The target was a mannose-6-phosphate isomerase-like protein of the cupin superfamily, from Streptosporangiales. Its binding site was a largely hydrophobic surface centred on a short helix and the loop that followed it.

Target sequence: MTVTTTGLTTGLTVPAPEGAPFTPRRLAERARGLATDPGEWLLRVRLDPRGRWYERVHQDADHEIWLISWLPGQSTGFHDHGDSAGAFAVALGTLEEQRVNAARRIGTAHGVGAGQARSFGPGYVHDVRNTSDAPAVSVHVYSPPLSAMRRYDVDAGGGLVRLVDESAADW

Starting minibinder, 64 residues: MIKIRNMEGMTKEEKKEYLQEILEEIKDAIMELAKYDGDPDLIARLMIALIMLKNEVEDKLEKL

Modelled complex:
Amino acid sequence: MTVTTTGLTTGLTVPAPEGAPFTPRRLAERARGLATDPGEWLLRVRLDPRGRWYERVHQDADHEIWLISWLPGQSTGFHDHGDSAGAFAVALGTLEEQRVNAARRIGTAHGVGAGQARSFGPGYVHDVRNTSDAPAVSVHVYSPPLSAMRRYDVDAGGGLVRLVDESAADW
Amino acid sequence: MIKIRNMEGMTKEEKKEYLQEILEEIKDAIMELAKYDGDPDLIARLMIALIMLKNEVEDKLEKL
């Protein structure tokens, strides 16, 4: 409950699974478990018309968890997660994920509905957007905790162009 | 049941207490709605409205 700056930080009640490293699959399981339990996020969430609302709700040496809300039209833009693997699960509403293919060009977009999750390894680039007409909420899990991310633009041919690097200090 | 009164004439302390009471009522409504097994579209729309109302009350408390 109480957040500490020198150790384990958690505002969640569901413990992390024991006995295995955080693979993308296990990150997705963690995200879905939290997303499908309204007690873990429902009273925390806010909706912000100025941009996505987000809050880090857990951090320890092995992983961190963010809660994010999305009004219609809000998005991340294309980005990676540095050296972290990750997953997200939709708790309310629907999101759309657009991935980058092996040629580093944008690919097709796919819907992710409530109760569904997506996971990925280090270096994965995607854009997540609320293209629906209703708000959405999602739970995002990263391992190791995010230390950096890169943001990208897309050129006329659909190729990625790096824009900026961010560090954990910027969040 | 959520009841919102005109706060004109209340002291700062009275407004704070009143808004805190309203906030707890909104939180209770959100948690009860989360248990409801009914029309998913209607539930989602009501849930969004309650969350937005919760946010408004939280903002008013912050600005006191």
């Amino acid at each position: 409950m109480t957040v500490t700056t020198t150790g384990l930080t958690t505002g969640l009640t569901v413990p992390a699974p024991e006995g295995a490293p955080f693979t993308p699959r296990r990150l997705a399981e963690r995200a879905r478990g939290l997303a499908t339990d309204p007690g873990e996020w429902l009273l925390r969430v806010r909706l912000d018309p100025r941009g996505r609302w987000y809050e880090r709700v857990h951090q320890d040496a092995d992983h961190e968890i963010w809660l994010i809300s999305w009004l219609p039209g809000q998005s991340t833009g294309f980005h990676d997660h540095g050296d972290s693997a990750g997953a997200f699960a939709v708790a309310l509403g629907t999101l759309e994920e657009q991935r980058v293919n092996a040629a580093r060009r944008i690919g097709t977009a796919h819907g992710v509905g409530a109760g569904q999750a997506r996971s990925f390894g280090p270096g994965y680039v995607h854009d997540v957007r609320n293209t629906s007409d209703a708000p959405a909420v999602s739970v995002h899990v990263y391992s190791p905790p995010l230390s950096a991310m890169r943001r990208y633009d897309v050129d006329a041919g659909g190729g990625l162009v790096r824009l900026v690097d961010e560090s954990a200090a910027d969040w | 049941m959520i009841k919102i009164r005109n706060m004109e004439g209340m002291t700062k302390e009275e407004k704070k207490e009143y808004l805190q009471e309203i906030l707890e009522e909104i939180k209770d409504a959100i948690m009860e709605l989360a248990k409801y097994d009914g029309d998913p579209d209607l539930i989602a729309r009501l849930m969004i409205a309650l969350i937005m109302l919760k946010n408004e009350v939280e903002d008013k408390l912050e600005k006191l």

Two binder helices faced the site. From the first, Lys27, Ile30 and Met31 gathered around target Leu42 and Leu43. Along the second, Met47, Ile48, Ile51 and Met52 made nonpolar contacts, Lys54 and Asn55 hydrogen-bonded to the target backbone, and Glu58 and Asp59 formed salt bridges with target Arg46. All structures were predicted, and every binding outcome was computed from them rather than measured.

## Design 1: I48M/N55K

The substitutions I48M/N55K were predicted to diminish binding greatly relative to the start. Binder Ile48 had rested on target Pro135, while Asn55 had hydrogen-bonded to the backbone of target Leu47. The variant could not be placed reliably. Losing the asparagine amide was a plausible cause, although neither change was tested alone.

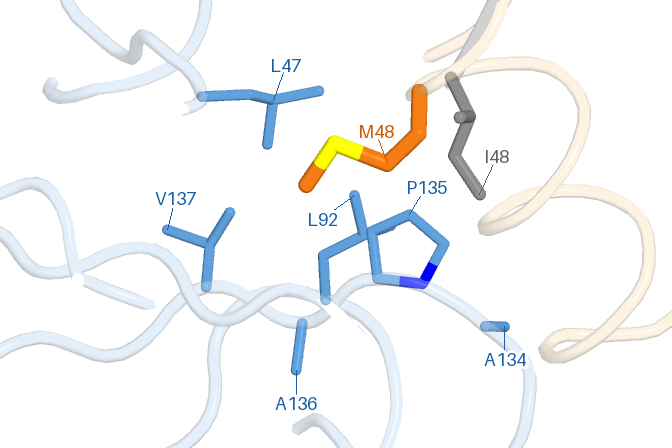
Binder I48M is shown with the old side chain in gray, the new one in orange, and target residues, including Leu47 and Pro135, in blue. In every panel, a dashed line is a polar contact in that particular model; the text follows the consensus of the predictions, so the two can differ.

## Design 2: I51L/E58D

With I51L/E58D, predicted affinity was lower. Binder Leu51 still touched target Val45 and Leu47, and Asp58 kept the salt bridge to target Arg46. Nearby, binder Met52 lost target Leu47, and Asn55 shifted its packing from Arg46 to Leu47. Even conservative changes in branching and length apparently disturbed their neighbours.

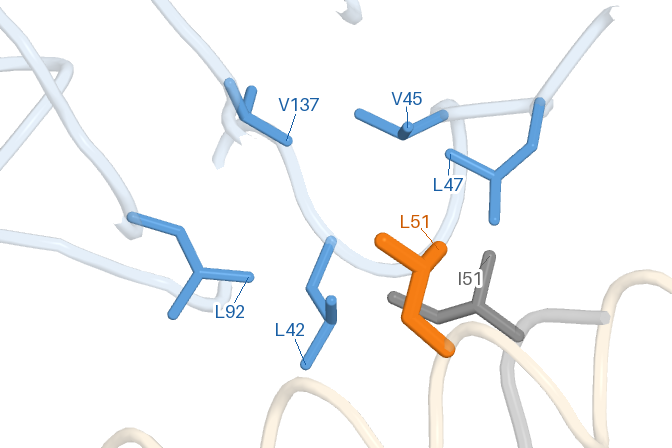
Binder I51L is shown with target Leu42, Val45 and Leu47.

## Design 3: A44F/I48V

The modelled interface improved with A44F/I48V, which became the best design so far. Binder Ala44 had made no lasting contact, whereas Phe44 reached target Leu92, Gly93 and Ala134. The smaller Val48 retained target Pro135, although binder Met52 slipped off Leu47. The ring's added coverage offered a likely explanation, but valine may also have contributed.

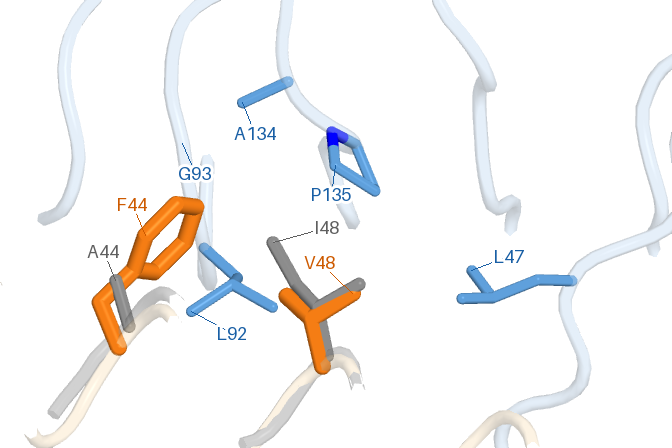
Binder A44F/I48V is shown with target Leu92, Gly93, Ala134 and Pro135.

## Design 4: K27E

Adding K27E left predicted affinity about the same, and it was not retained. Glutamate lay against target Leu43 as lysine had, suggesting that this contact depended on the carbon stem more than the charge. Binder Lys54 lost its hydrogen bond to target Val45 without evident cost.

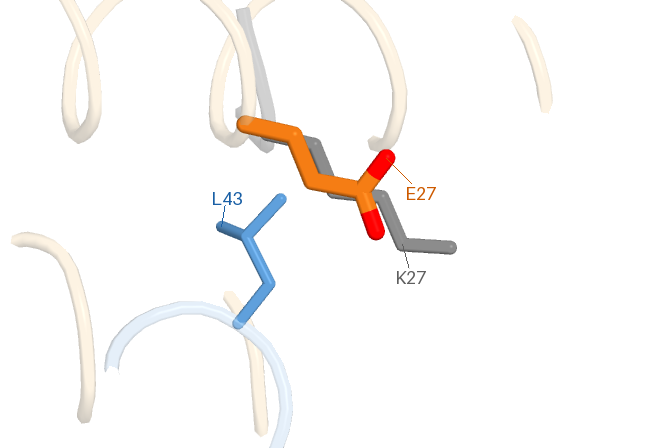
Binder K27E appears beside target Leu43.

## Design 5: A34V/D59N

The A34V/D59N design was expected to be a weaker binder than Design 3. Val34 gained contact with target Pro38, but Asn59 replaced a salt bridge to target Arg46 with a hydrogen bond. Although binder Glu62 picked up that arginine, Asn55 stopped packing against it and Lys54 lost its hold on target Leu43. The losses seemingly outweighed the gains.

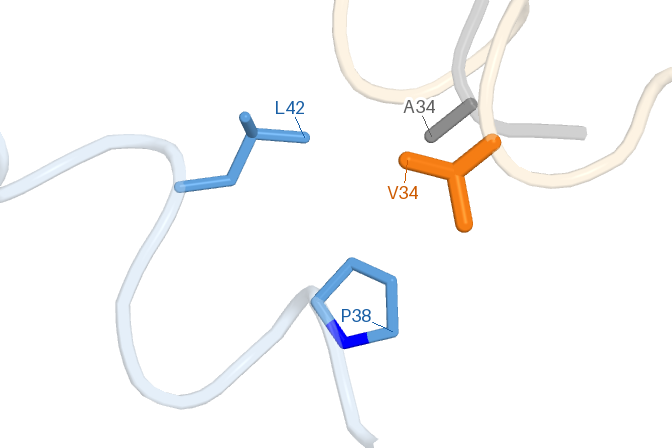
Binder A34V is shown with target Pro38 and Leu42.

## Design 6: M52F/E58M

The modelled interface deteriorated with M52F/E58M. Binder Met52 had only grazed target Leu47, while Phe52 covered Leu47, Leu71 and Pro135. Met58, however, could only lean on target Arg46, where glutamate had paired with its charge. That loss may have dominated, despite a new salt bridge from binder Glu62.

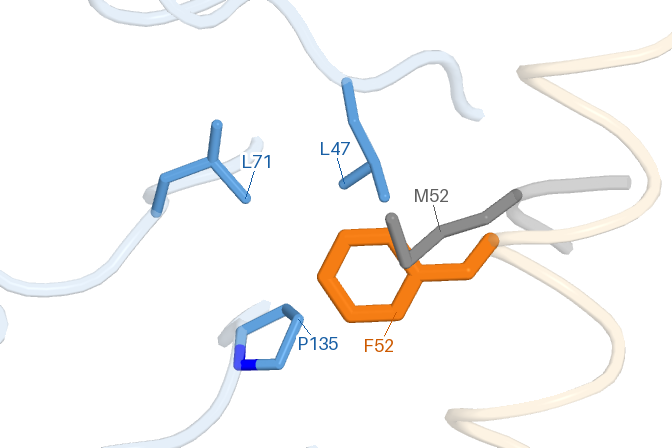
Binder M52F is shown with target Leu47, Leu71 and Pro135.

## Design 7: M47F/E58D/D59W

By the model, M47F/E58D/D59W was far less likely to bind. Binder Met47 had contacted target Leu42, and both acids had paired with target Arg46. No dependable arrangement emerged for the variant, so crowding by the aromatic rings and poorer charge pairing remained only possible explanations.

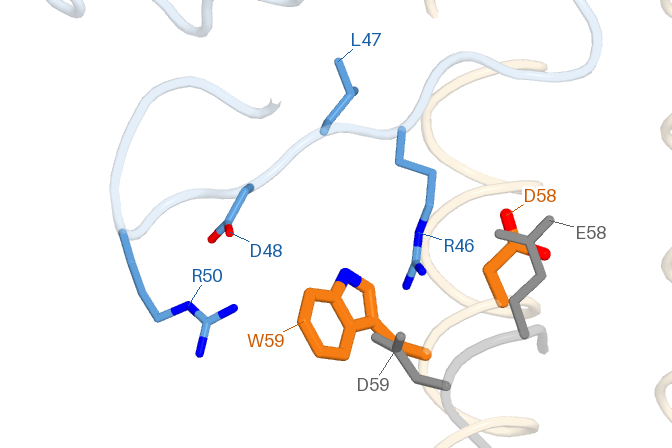
Binder E58D/D59W is shown with target Arg46, Leu47, Asp48 and Arg50.

## Design 8: I51L/K54Q/N55H

Predicted affinity was much lower for I51L/K54Q/N55H. The original residues had gripped the target between Leu43 and Leu47, Ile51 through packing and the other two through backbone hydrogen bonds. The new binder's position was uncertain. Because hydrogen bonds require particular distances and angles, changing both donors may have spoiled the fit.

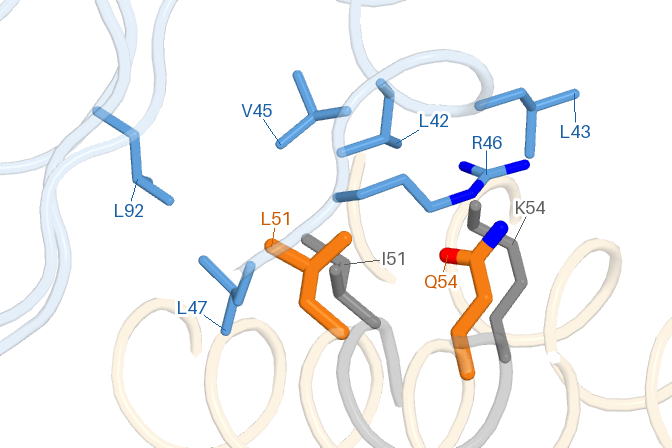
Binder I51L/K54Q is shown with target Leu43, Val45 and Leu47.

## Design 9: E58H

On its own, E58H was predicted to diminish binding sharply. Histidine touched and hydrogen-bonded to target Arg46, but the salt bridge disappeared, as did the bond from binder Asn55 to the backbone of target Leu47. Since histidine is mostly uncharged at neutral pH, this suggested that the acid both complemented the arginine and steadied the neighbouring contact.

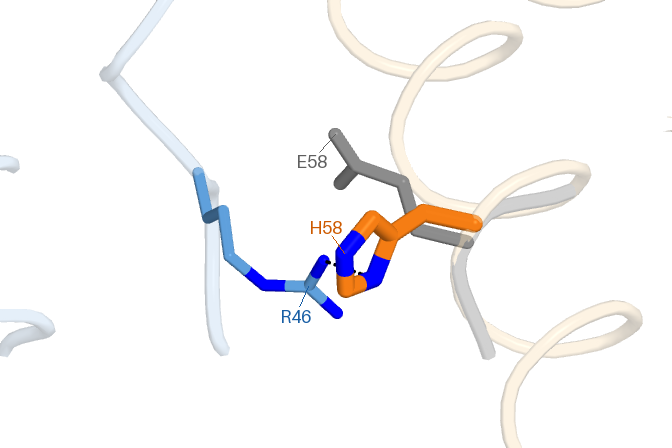
Binder E58H appears beside target Arg46.

## Design 10: M31W

M31W gave what was expected to be a weaker binder, leaving Design 3 the best design so far. Methionine had touched target Leu43, whereas tryptophan spread across Pro38, Gly39, Leu42 and Leu43. The contacts did not explain the decline, a reminder that broader coverage need not mean a better fit.

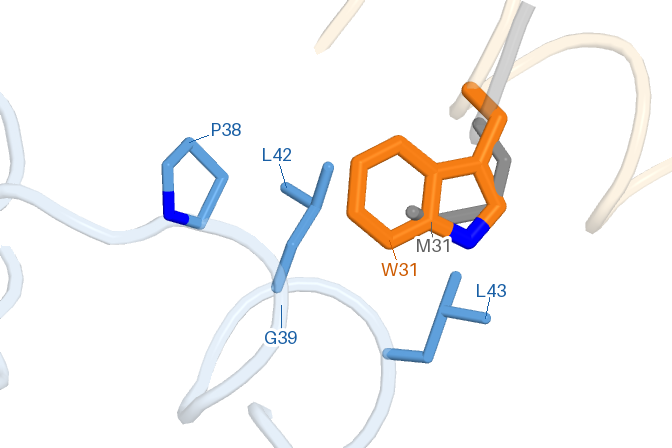
Binder M31W is shown with target Pro38, Gly39, Leu42 and Leu43.

## Design 11: K54M

K54M was predicted to boost binding and was carried forward. Methionine gave up lysine's hydrogen bonds to the backbone of target Leu43 and Val45 but stayed against Leu43. Binder Asn55 took over the bond to Val45, and Ala34 settled onto target Pro38. A nonpolar side chain probably suited this spot because it avoided the cost of partly burying a charge.

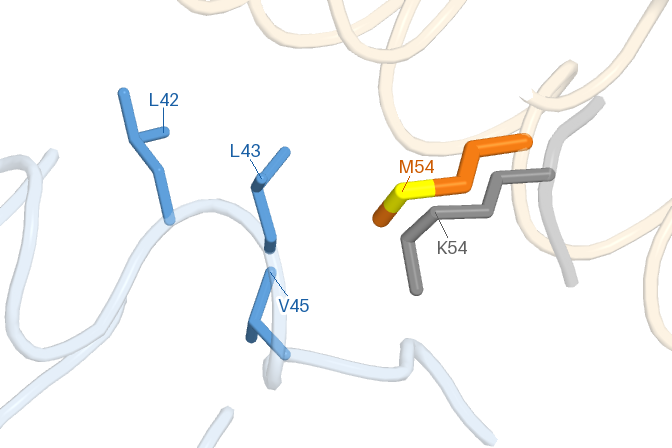
Binder K54M is shown with target Leu42, Leu43 and Val45.

## Design 12: I30L/M52W/K63E

Predicted affinity was higher with I30L/M52W/K63E, making this the best design so far. Binder Leu30 kept isoleucine's contacts with target Leu42 and Leu43. Trp52 lay against target Leu47 and Leu71, where methionine had merely brushed Leu47, and binder position 63 remained out of steady contact. Better packing or a more favourable charge could have helped, but their shares were not separated.

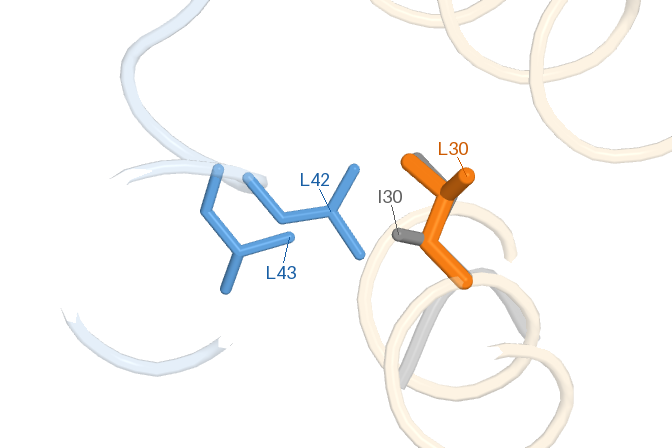
Binder I30L is shown with target Leu42 and Leu43.

## Design 13: A34F/M54T/N55R

Compared with Design 12, A34F/M54T/N55R was much less likely to bind, by the model. Binder Ala34 and Met54 had touched target Pro38 and Leu43, and Asn55 had bonded to the backbone of target Val45 and Leu47. As in the earlier designs replacing Asn55, no reliable complex emerged, although accompanying substitutions again obscured the cause.

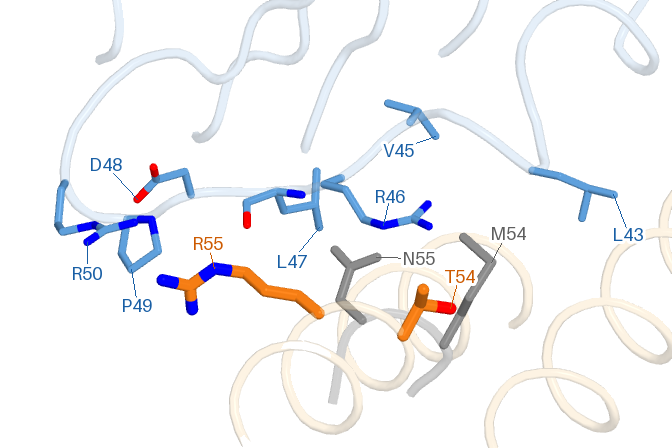
Binder M54T/N55R is shown with target Leu43, Val45, Arg46 and Leu47.

## Design 14: L30R

The modelled interface deteriorated severely with L30R. Arginine retained contact with target Leu42 and Leu43 and added a hydrogen bond to the Leu42 backbone. However, binder Met31 lost Leu42, and Asn55 lost its bond to target Val45. One new bond probably could not repay placing a long, charged side chain among leucines.

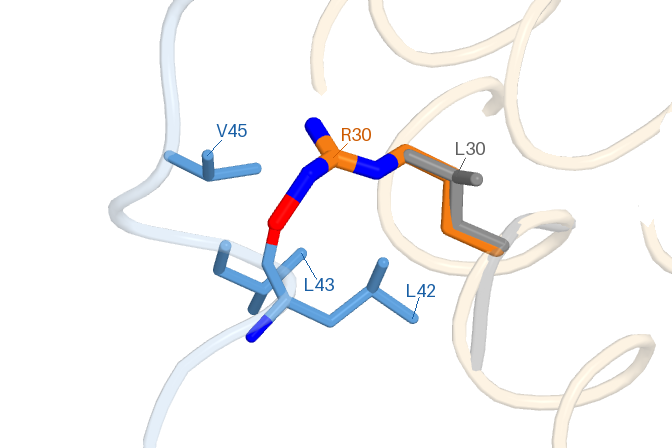
Binder L30R is shown with target Leu42, Leu43 and Val45.

## Design 15: I51F/E58L

I51F/E58L was expected to make a far weaker binder. Phe51 kept target Leu42 but exchanged Leu47 for Val45 and Leu92, while Leu58 touched target Arg46 without pairing with its charge. Binder Glu62 and Asn55 formed new bonds to that arginine, yet Met54 lost target Leu43 and Asn55 lost Val45. Both the ring's bulk and the missing acid may have mattered.

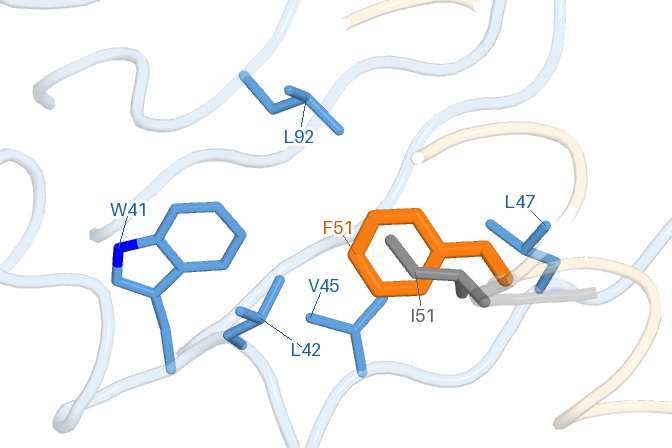
Binder I51F is shown with target Leu42, Val45, Leu47 and Leu92.

## Design 16: K3R/K27E/K35A

Predicted binding was essentially unchanged by K3R/K27E/K35A, so Design 12 stood. Binder positions 3, in a loop, and 35, in the first helix, had no persistent target contact before or after. Glu27 preserved lysine's contact with target Leu43.

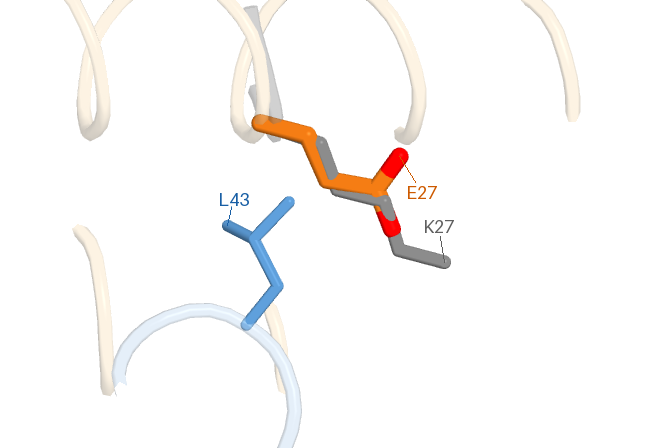
Binder K27E is shown next to target Leu43.

## Design 17: K35S/W52M

With K35S/W52M, predicted affinity held roughly level, and the pair was not kept. Binder position 35 stayed clear of the target, while Met52 lost tryptophan's contact with target Leu71 and scarcely reached Leu47. Tryptophan thus appeared dispensable, which cautioned against crediting it with the gain in Design 12.

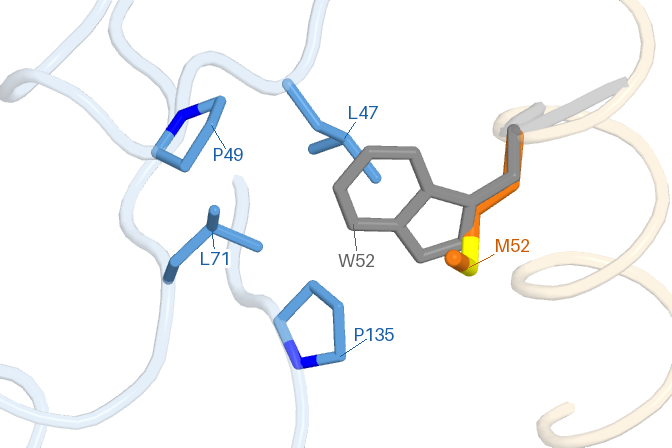
Binder W52M is shown with target Leu47, Pro49, Leu71 and Pro135.

## Design 18: K27E

Tried alone on Design 12, K27E made no appreciable difference to predicted binding and was set aside. Either side chain rested on target Leu43, reinforcing the inference that the sign of the charge mattered little here.

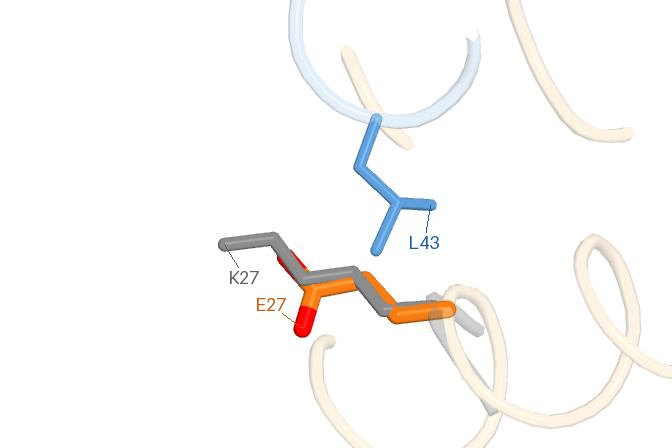
Binder K27E is drawn with target Leu43.

## Design 19: I22V

The I22V design was expected to bind about as well as Design 12 and did not replace it. Neither residue at this first-helix position made steady contact with the target, consistent with the small effect of trimming one carbon.

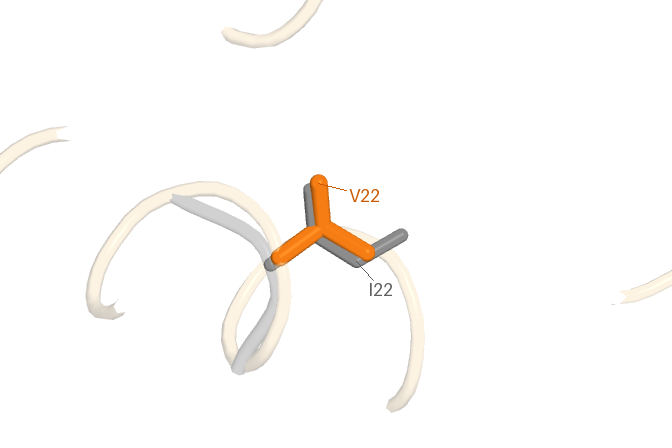
Binder I22V is shown with no target residue near enough to draw.

## What the predictions favoured

The best design overall was Design 12, which carried I30L/A44F/I48V/M52W/K54M/K63E. Its interface was modelled with confidence, and its predicted affinity was far higher than that of the start.

Final sequence: MIKIRNMEGMTKEEKKEYLQEILEEIKDALMELAKYDGDPDLIFRLMVALIWLMNEVEDKLEEL

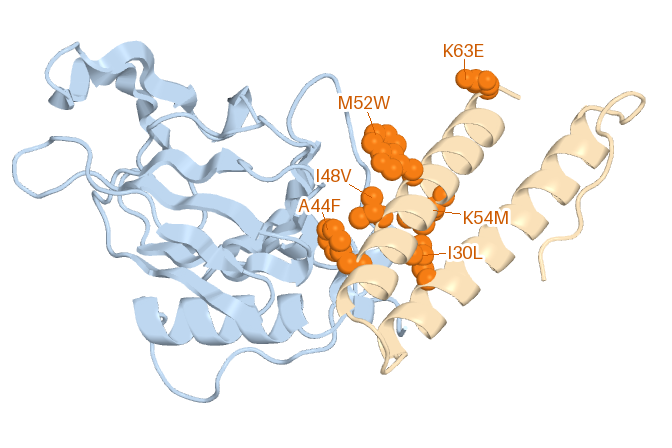
The final complex is shown with the target in pale blue, the binder in pale orange, and side chains differing from the start as orange spheres.

The predictions favoured a nonpolar face of moderately sized side chains, with binder Leu30, Met31, Met47, Ile51 and Met54 covering target Leu42, Leu43 and Leu47. Binder Phe44 and Val48, introduced together, covered the adjoining patch of target Leu92, Gly93, Ala134 and Pro135. The target loop called for polar partners: a compact amide at binder position 55 for the backbone of Val45 and Leu47, and acids at 58 and 59 for Arg46, with the clearest evidence for Glu58.

Binder positions 3, 22, 27 and 35 tolerated the changes tried, and position 52 accepted methionine or tryptophan. The predictions argued against arginine at 30, tryptophan at 31 and removing the charge at 58. Replacements of Ala34, Ile51 or Asn55 also fared poorly, though only combinations were tested. Overall, the model preferred well-fitted hydrophobic packing that left the bonds from Asn55 and the salt bridges to target Arg46 intact.